# A nanobody against a Porphyromonas somerae glycosyltransferase

A cysteine, set in a helix among charged and polar neighbours, marked the site where a nanobody was modelled against a glycosyltransferase family 2 protein from Porphyromonas somerae. A strand and several loops completed the surface. The structures and binding effects described here all came from computation, and none was measured.

Target sequence, possibly one domain of the protein: MVKSTNRMNTTKLLSIIIPAYNVAPYIGKCLDSCLNQDIPHEHYEIIVVDDGSKDDTALVVKQYCNEYPNISYHYQETVAHSSLGVLV

Starting nanobody: QVKLQESGGGLVQPGESLTLSCAVSVRGESIKTMGWYRQAPGKQREMVASITDGGSTKYLDSVKGRFTVSRDNTKNTVKLQMNSLKPEDTAIYYCNAIVESEYTVTHYWGQGTQVTVSS

Predicted starting complex, target first:
């Protein structure tokens, strides 16, 4: 009998998606709250989507990525194809 | 695209040594931190050792002095030398890499290799 994979690494109970724009002063507390779940970290993920921040948002989030393997960081520039502009 | 392949697990007696190895394949991405996590049955996954691209290391307190992590940045290989193994070190050991591209920072995981320390 061969079990070729540990499905826990690919199976998540919850994905928390955090849109972020110029939130360096706040994102740390937000991530702390998301990490304080009564679920083992390997069973959920936290995905920060940085919508083109110009402050230290990326720096703060990347520090968390280094410490917590269930956190990932994704950068995208704000797309001005609509008339709405940058969201806050 | 990012692939991690572990080797070196097995069954050993207390006090013996094992070396785990993991090769990380990337396509131009930067491998910031490589390391090892472990998970014993019924326990949460825990960090065992990590090493940055600059050579800075971290260790779980219970393995400090017994385990040594190293990396070869030319081959993108991380190794864990495990000396003085104890039954409490029995677990599945997972290779982990923090991979940074222009737009992302993501953890990637190997499939795990079993280490069993019997008495």
């Amino acid at each position: 009998m061969v079990k070729s994979t540990n499905r826990m690494n690919t199976t998540k109970l919850l994905s928390i998606i955090i849109p972020a724009y110029n939130v360096a002063p706040y994102i740390g507390k937000c991530l702390d709250s998301c990490l304080n779940q009564d679920i083992p970290h390997e069973h959920y993920e936290i995905i920060v989507v940085d919508d083109g921040s110009k402050d230290d948002t990326a720096l703060v989030v990347k520090q968390y990525c280094n410490e917590y393997p269930n956190i990932s960081y994704h950068y995208q520039e704000t797309v001005a194809h609509s008339s709405l502009g940058v969201l806050v | 695209q990012v692939k991690l392949q572990e080797s070196g697990g097995g069954l050993v007696q207390p006090g013996e040594s094992l070396t785990l190895s993991c090769a990380v394949s990337v396509r131009g991405e930067s491998i910031k931190t490589m390391g090892w996590y472990r998970q014993a049955p019924g326990k949460q996954r825990e960090m065992v050792a990590s090493i940055t691209d600059g050579g800075s290391t971290k260790y779980l307190d219970s393995v400090k002095g017994r385990f040594t992590v190293s990396r070869d940045n030319t081959k993108n290989t991380v190794k864990l030398q495990m000396n003085s193994l104890k039954p409490e070190d029995t677990a599945i050991y997972y290779c982990n890499a923090i991979v940074e591209s222009e737009y992302t920072v993501t953890h990637y995981w190997g499939q795990g290799t079993q280490v069993t320390v019997s008495s």

Residues were numbered sequentially along each chain, without an antibody numbering scheme. In the starting model, the binder's CDR3 ran along the target strand from Ser72 to Tyr75 and lay against the helix bearing Lys62, Cys65 and Asn66. CDR2 reached target Glu67, while the framework met target Pro40, Glu42 and Pro69. Each round made one substitution in the running best.

## The strand at Tyr75

Predicted affinity following the first substitution, binder Tyr103 to Phe in CDR3, turned out about the same. Both residues packed against target Tyr75 and hydrogen-bonded to it backbone to backbone, so the hydroxyl appeared dispensable. Elsewhere, binder Arg45 lost a hydrogen bond to target Asn9 at no evident cost. The starting design remained the running best.

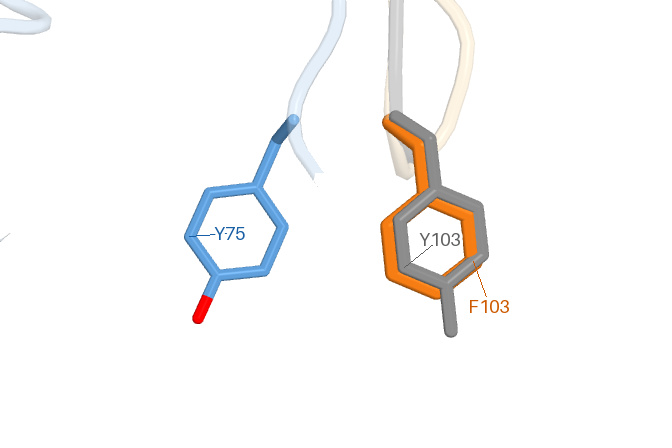
Binder Tyr103 to Phe beside target Tyr75, with the old side chain in gray, the new one in orange and target residues in blue. Throughout, dashed lines are the polar contacts of just the one model drawn; the text counts only contacts that most of the models share.

## The charges on the helix

Under binder Lys58 to Asn in CDR2, predicted binding was far worse. The lysine had formed a salt bridge with target Glu67, which a shorter, neutral amide could not reproduce. The variant could not be placed reliably on the target, so the lost charge pair was a likely but unconfirmed cause.

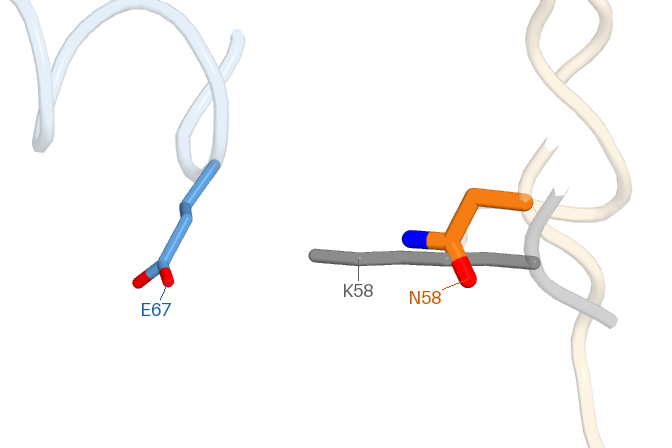
Binder Lys58 to Asn, shown with target Glu67.

With binder Glu100 to Ser in CDR3, the nanobody was predicted to underperform the running best. The glutamate had made a salt bridge with target Lys62, and serine offered neither its charge nor its reach. The binding geometry was again uncertain.

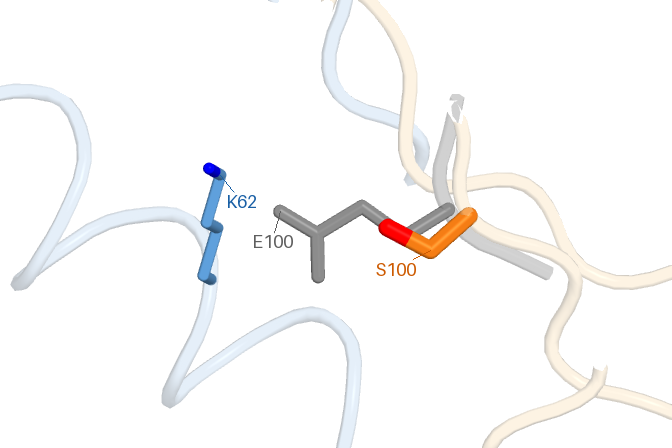
Binder Glu100 to Ser, shown with target Lys62.

When Glu100 to Ile was introduced instead, modelled binding declined sharply. No dependable pose emerged, but a branched hydrocarbon plausibly made an even poorer neighbour for the charge of target Lys62 than serine had.

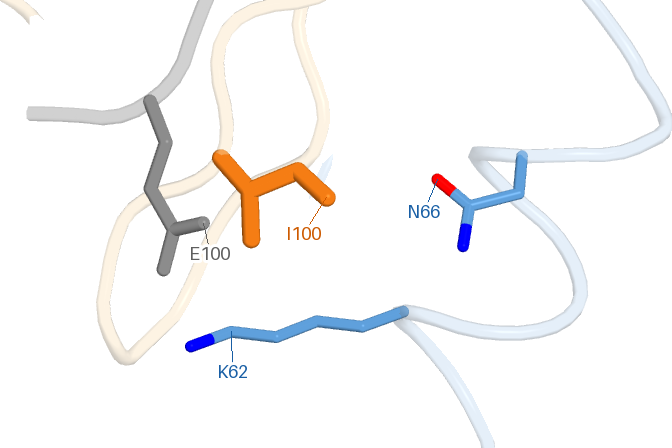
Binder Glu100 to Ile, laid onto the earlier design's pose, with target Lys62 and Asn66.

Computed affinity following binder Lys58 to Asp turned out far lower. The acid might have repelled target Glu67, although the model was too uncertain to show this. Since neutral asparagine had also fared badly, removal of the long, positive side chain was the simpler explanation. None of these charge substitutions was kept.

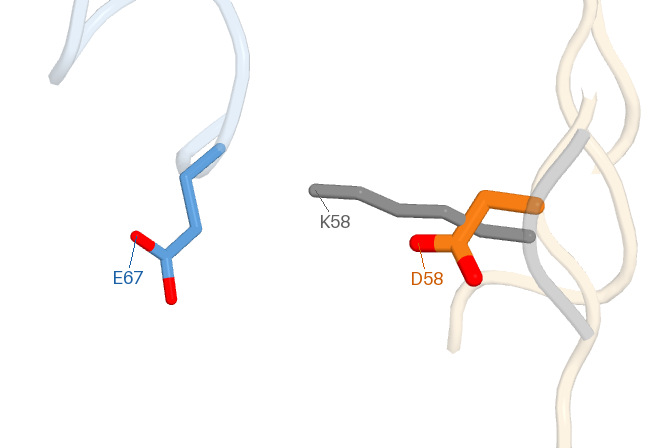
Binder Lys58 to Asp, shown with target Glu67.

## The strand at Ser72 and His74

Under binder Thr106 to Gln in CDR3, predicted binding was better. Threonine had rested against target Ser72, whereas glutamine lay against His74, the next side chain on that face of the strand. Its greater length and flexibility may have given a closer fit to this polar surface. The variant became the running best.

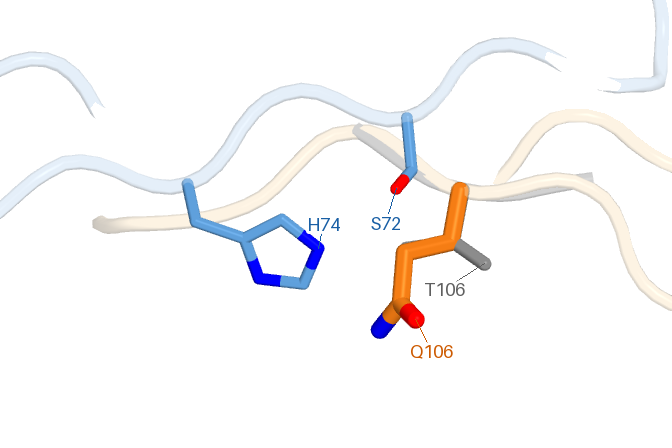
Binder Thr106 to Gln, shown with target Ser72 and His74.

## The helix face around Cys65 and Asn66

With binder Ile98 to Leu in CDR3, the nanobody was predicted to outbind the running best by a wide margin. Isoleucine had contacted target Asn66, and leucine kept that contact while also reaching Cys65. The side chains are isomers, so the gain probably came from shape: leucine branches farther from the backbone, which may have suited the helix surface. Leu98 was carried forward alongside Gln106.

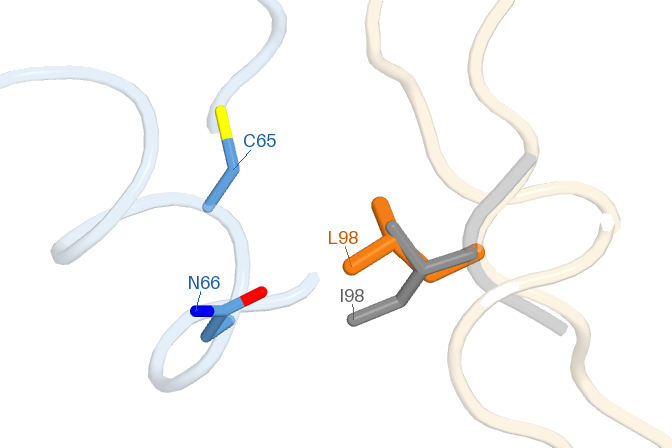
Binder Ile98 to Leu, shown with target Cys65 and Asn66.

When binder Val105 to Tyr was introduced in CDR3, modelled binding improved. Valine had packed against target Lys62, Cys65 and Tyr73, spanning helix and strand, and had made a backbone hydrogen bond with Tyr73. Tyrosine preserved all of this and added a hydrogen bond to target Asn66. Its broad ring and polar tip seemed well matched to this mixed surface, even though binder Leu98 lost touch with Cys65. Tyr105 joined the running best.

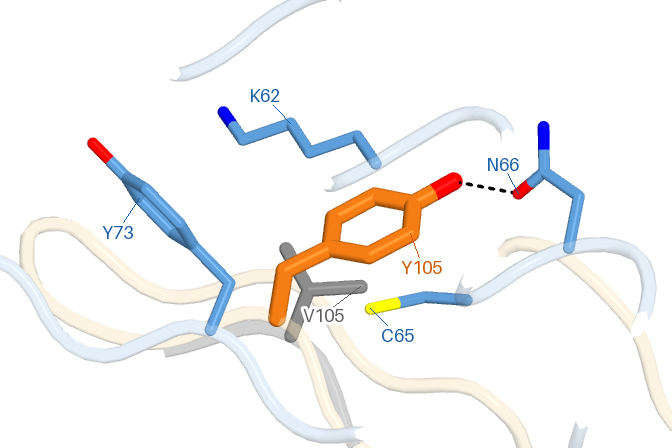
Binder Val105 to Tyr, shown with target Lys62, Cys65, Asn66 and Tyr73.

## The loop at Pro69

Predicted affinity following binder Asn96 to Lys, at the base of CDR3, turned out lower. Asparagine had only grazed target Pro69, and lysine found no lasting partner, while binder His107 gained a hydrogen bond to the backbone of target Tyr68. These contacts did not explain the decline, though an unpaired charge near the interface may have been costly. Asn96 was retained.

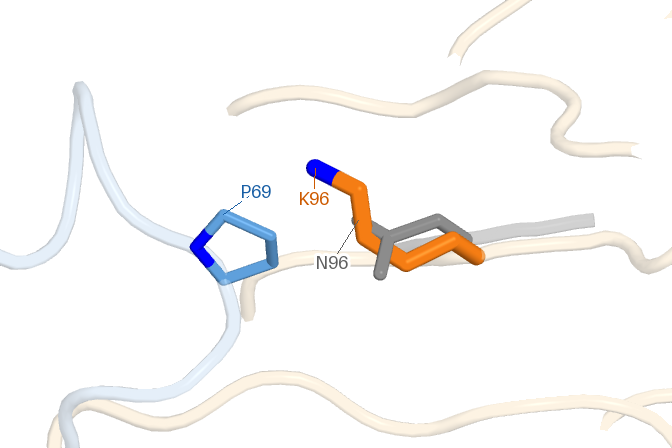
Binder Asn96 to Lys, shown with target Pro69.

## Along the strand and helix

Under binder Tyr103 to Gln, predicted binding was essentially unaffected. Packing against target Tyr75 disappeared, but the backbone hydrogen bond survived. This suggested that the position contributed mainly through its main chain, as is common where strands pair. The running best kept its tyrosine.

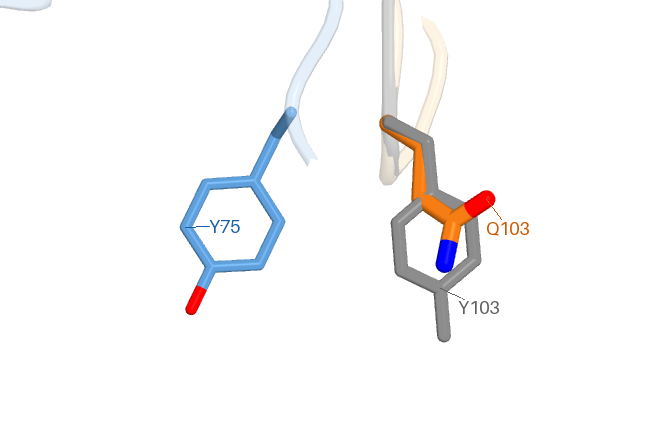
Binder Tyr103 to Gln, shown with target Tyr75.

With binder Leu98 to Pro, the nanobody was predicted to fall far behind the running best. Leucine had packed against target Asn66, but proline held no persistent contact, and binder Arg45 also stopped packing against target Glu42. Proline has little reach, lacks a backbone NH and restricts the chain, so it may have distorted CDR3 as well. Leu98 stayed.

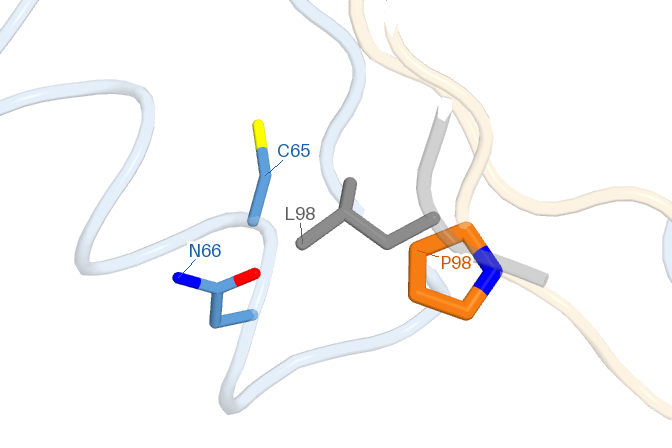
Binder Leu98 to Pro, shown with target Cys65 and Asn66.

When binder Tyr103 to His was introduced, modelled binding held steady. Like glutamine, the smaller, more polar ring gave up the packing on target Tyr75 and kept the backbone hydrogen bond, which again seemed sufficient. The substitution was not adopted.

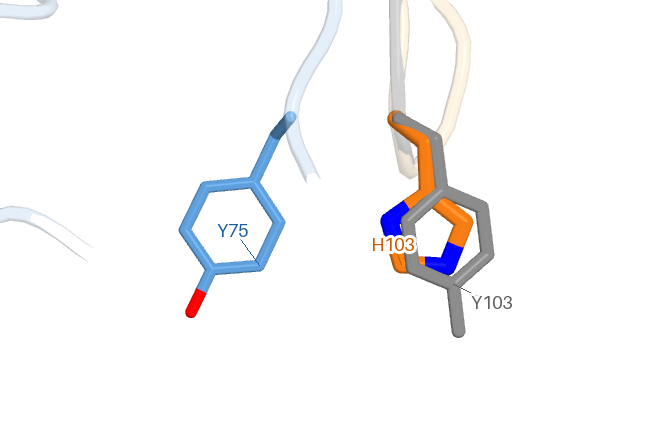
Binder Tyr103 to His, shown with target Tyr75.

Computed affinity following binder Tyr105 to Lys turned out lower. Lysine still packed against target Lys62 and Cys65 and hydrogen-bonded to Asn66 and the Tyr73 backbone, and binder Leu98 regained Cys65. It no longer packed against Tyr73, however, as both valine and tyrosine had. That loss, perhaps with a like charge now beside Lys62, probably outweighed what remained, and the variant was set aside.

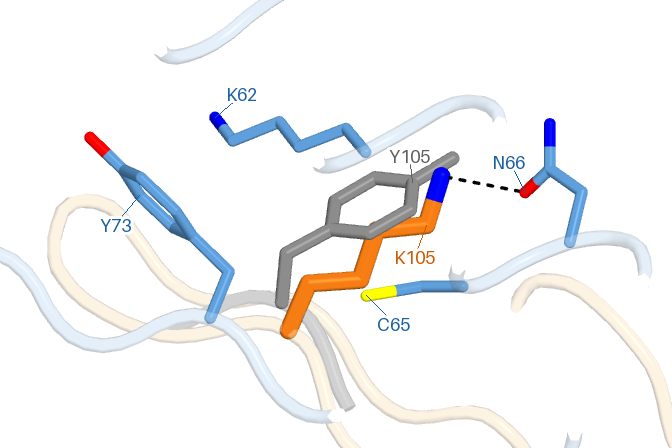
Binder Tyr105 to Lys, shown with target Lys62, Cys65, Asn66 and Tyr73.

Under Tyr105 to Gln, predicted binding was far worse. Glutamine kept the packing on target Lys62 and the backbone bond to Tyr73, but lost the packing on Cys65 and Tyr73 and the hydrogen bond to Asn66. Binder Leu98 again touched Cys65 without making up the deficit. The comparison pointed to nonpolar coverage of both helix and strand as the main job of position 105, and tyrosine remained there.

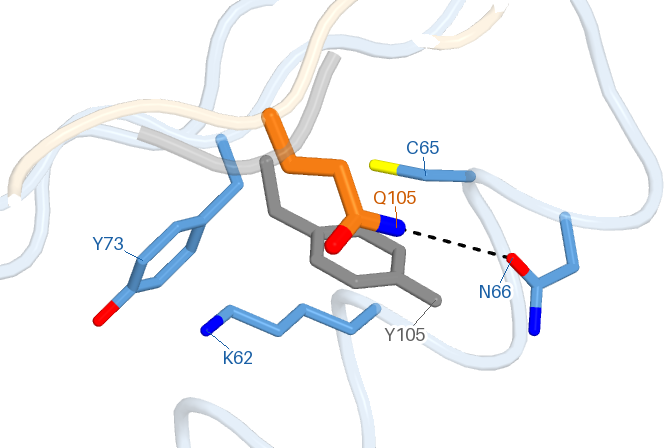
Binder Tyr105 to Gln, shown with target Lys62, Cys65, Asn66 and Tyr73.

With binder His107 to Trp in CDR3, the nanobody was predicted to track the running best closely. Each residue packed against target Pro69 and hydrogen-bonded to the backbone of Cys65. Both rings carry an NH donor and a flat face suited to proline, so they seemed to do the same work despite their different sizes. His107 was retained.

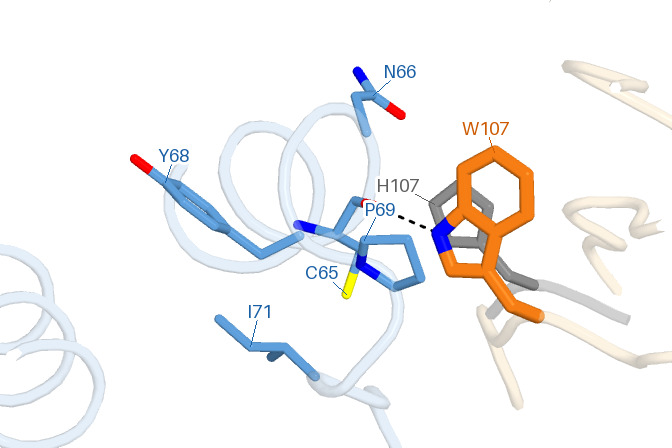
Binder His107 to Trp, shown with target Cys65, Asn66, Tyr68, Pro69 and Ile71.

When binder Tyr103 to Ala was introduced, modelled binding held steady. A methyl group no longer packed against target Tyr75, yet the backbone hydrogen bond persisted. This was the clearest sign that the side chain added little, and the running best was unchanged.

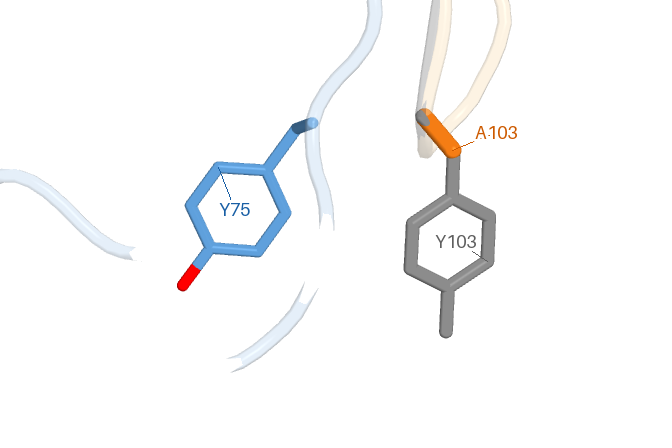
Binder Tyr103 to Ala, shown with target Tyr75.

## The whole interface

The best design overall combined Ile98 to Leu, Val105 to Tyr and Thr106 to Gln. It was predicted to bind far better than the starting nanobody, with a confidently modelled interface. In that complex, binder Gln106 lay against target Ser72 rather than His74, and Leu98 contacted Asn66 without Cys65. The new contacts seen when those substitutions first appeared were therefore only tentative explanations for their benefit.

Final sequence: QVKLQESGGGLVQPGESLTLSCAVSVRGESIKTMGWYRQAPGKQREMVASITDGGSTKYLDSVKGRFTVSRDNTKNTVKLQMNSLKPEDTAIYYCNALVESEYTYQHYWGQGTQVTVSS

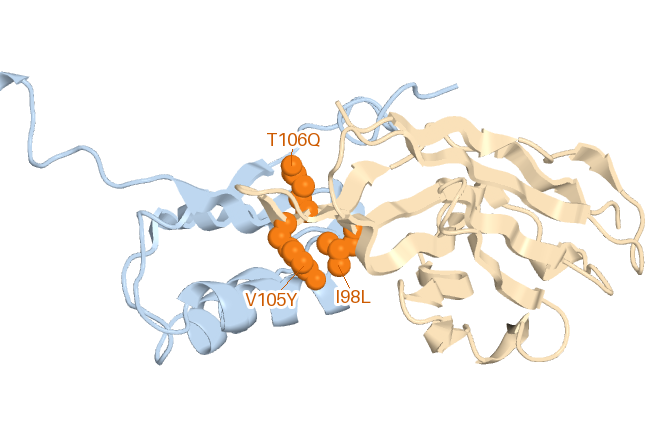
The whole final complex, with the target in pale blue, the binder in pale orange and the side chains that differ from the start as orange spheres.

## What the target wanted

The predictions favored complementary charges at the helix, with binder Lys58 facing target Glu67 and binder Glu100 facing target Lys62. Between helix and strand, they favored nonpolar surface at binder position 105, best supplied by a tyrosine that covered target Cys65 and Tyr73 and hydrogen-bonded to Asn66. Leucine was preferred at binder position 98, against the helix, and glutamine at 106, against the strand.

Binder position 107 accepted either histidine or tryptophan beside target Pro69. Position 103 tolerated every side chain tried, with its backbone always paired to target Tyr75. The framework contacts around target Pro40, Glu42 and Pro69 were not tested by substitution.

The changes to avoid, by these predictions, were removing or reversing the charge at binder position 58, removing it at 100, and placing proline at 98, lysine at 96, or lysine or glutamine at 105.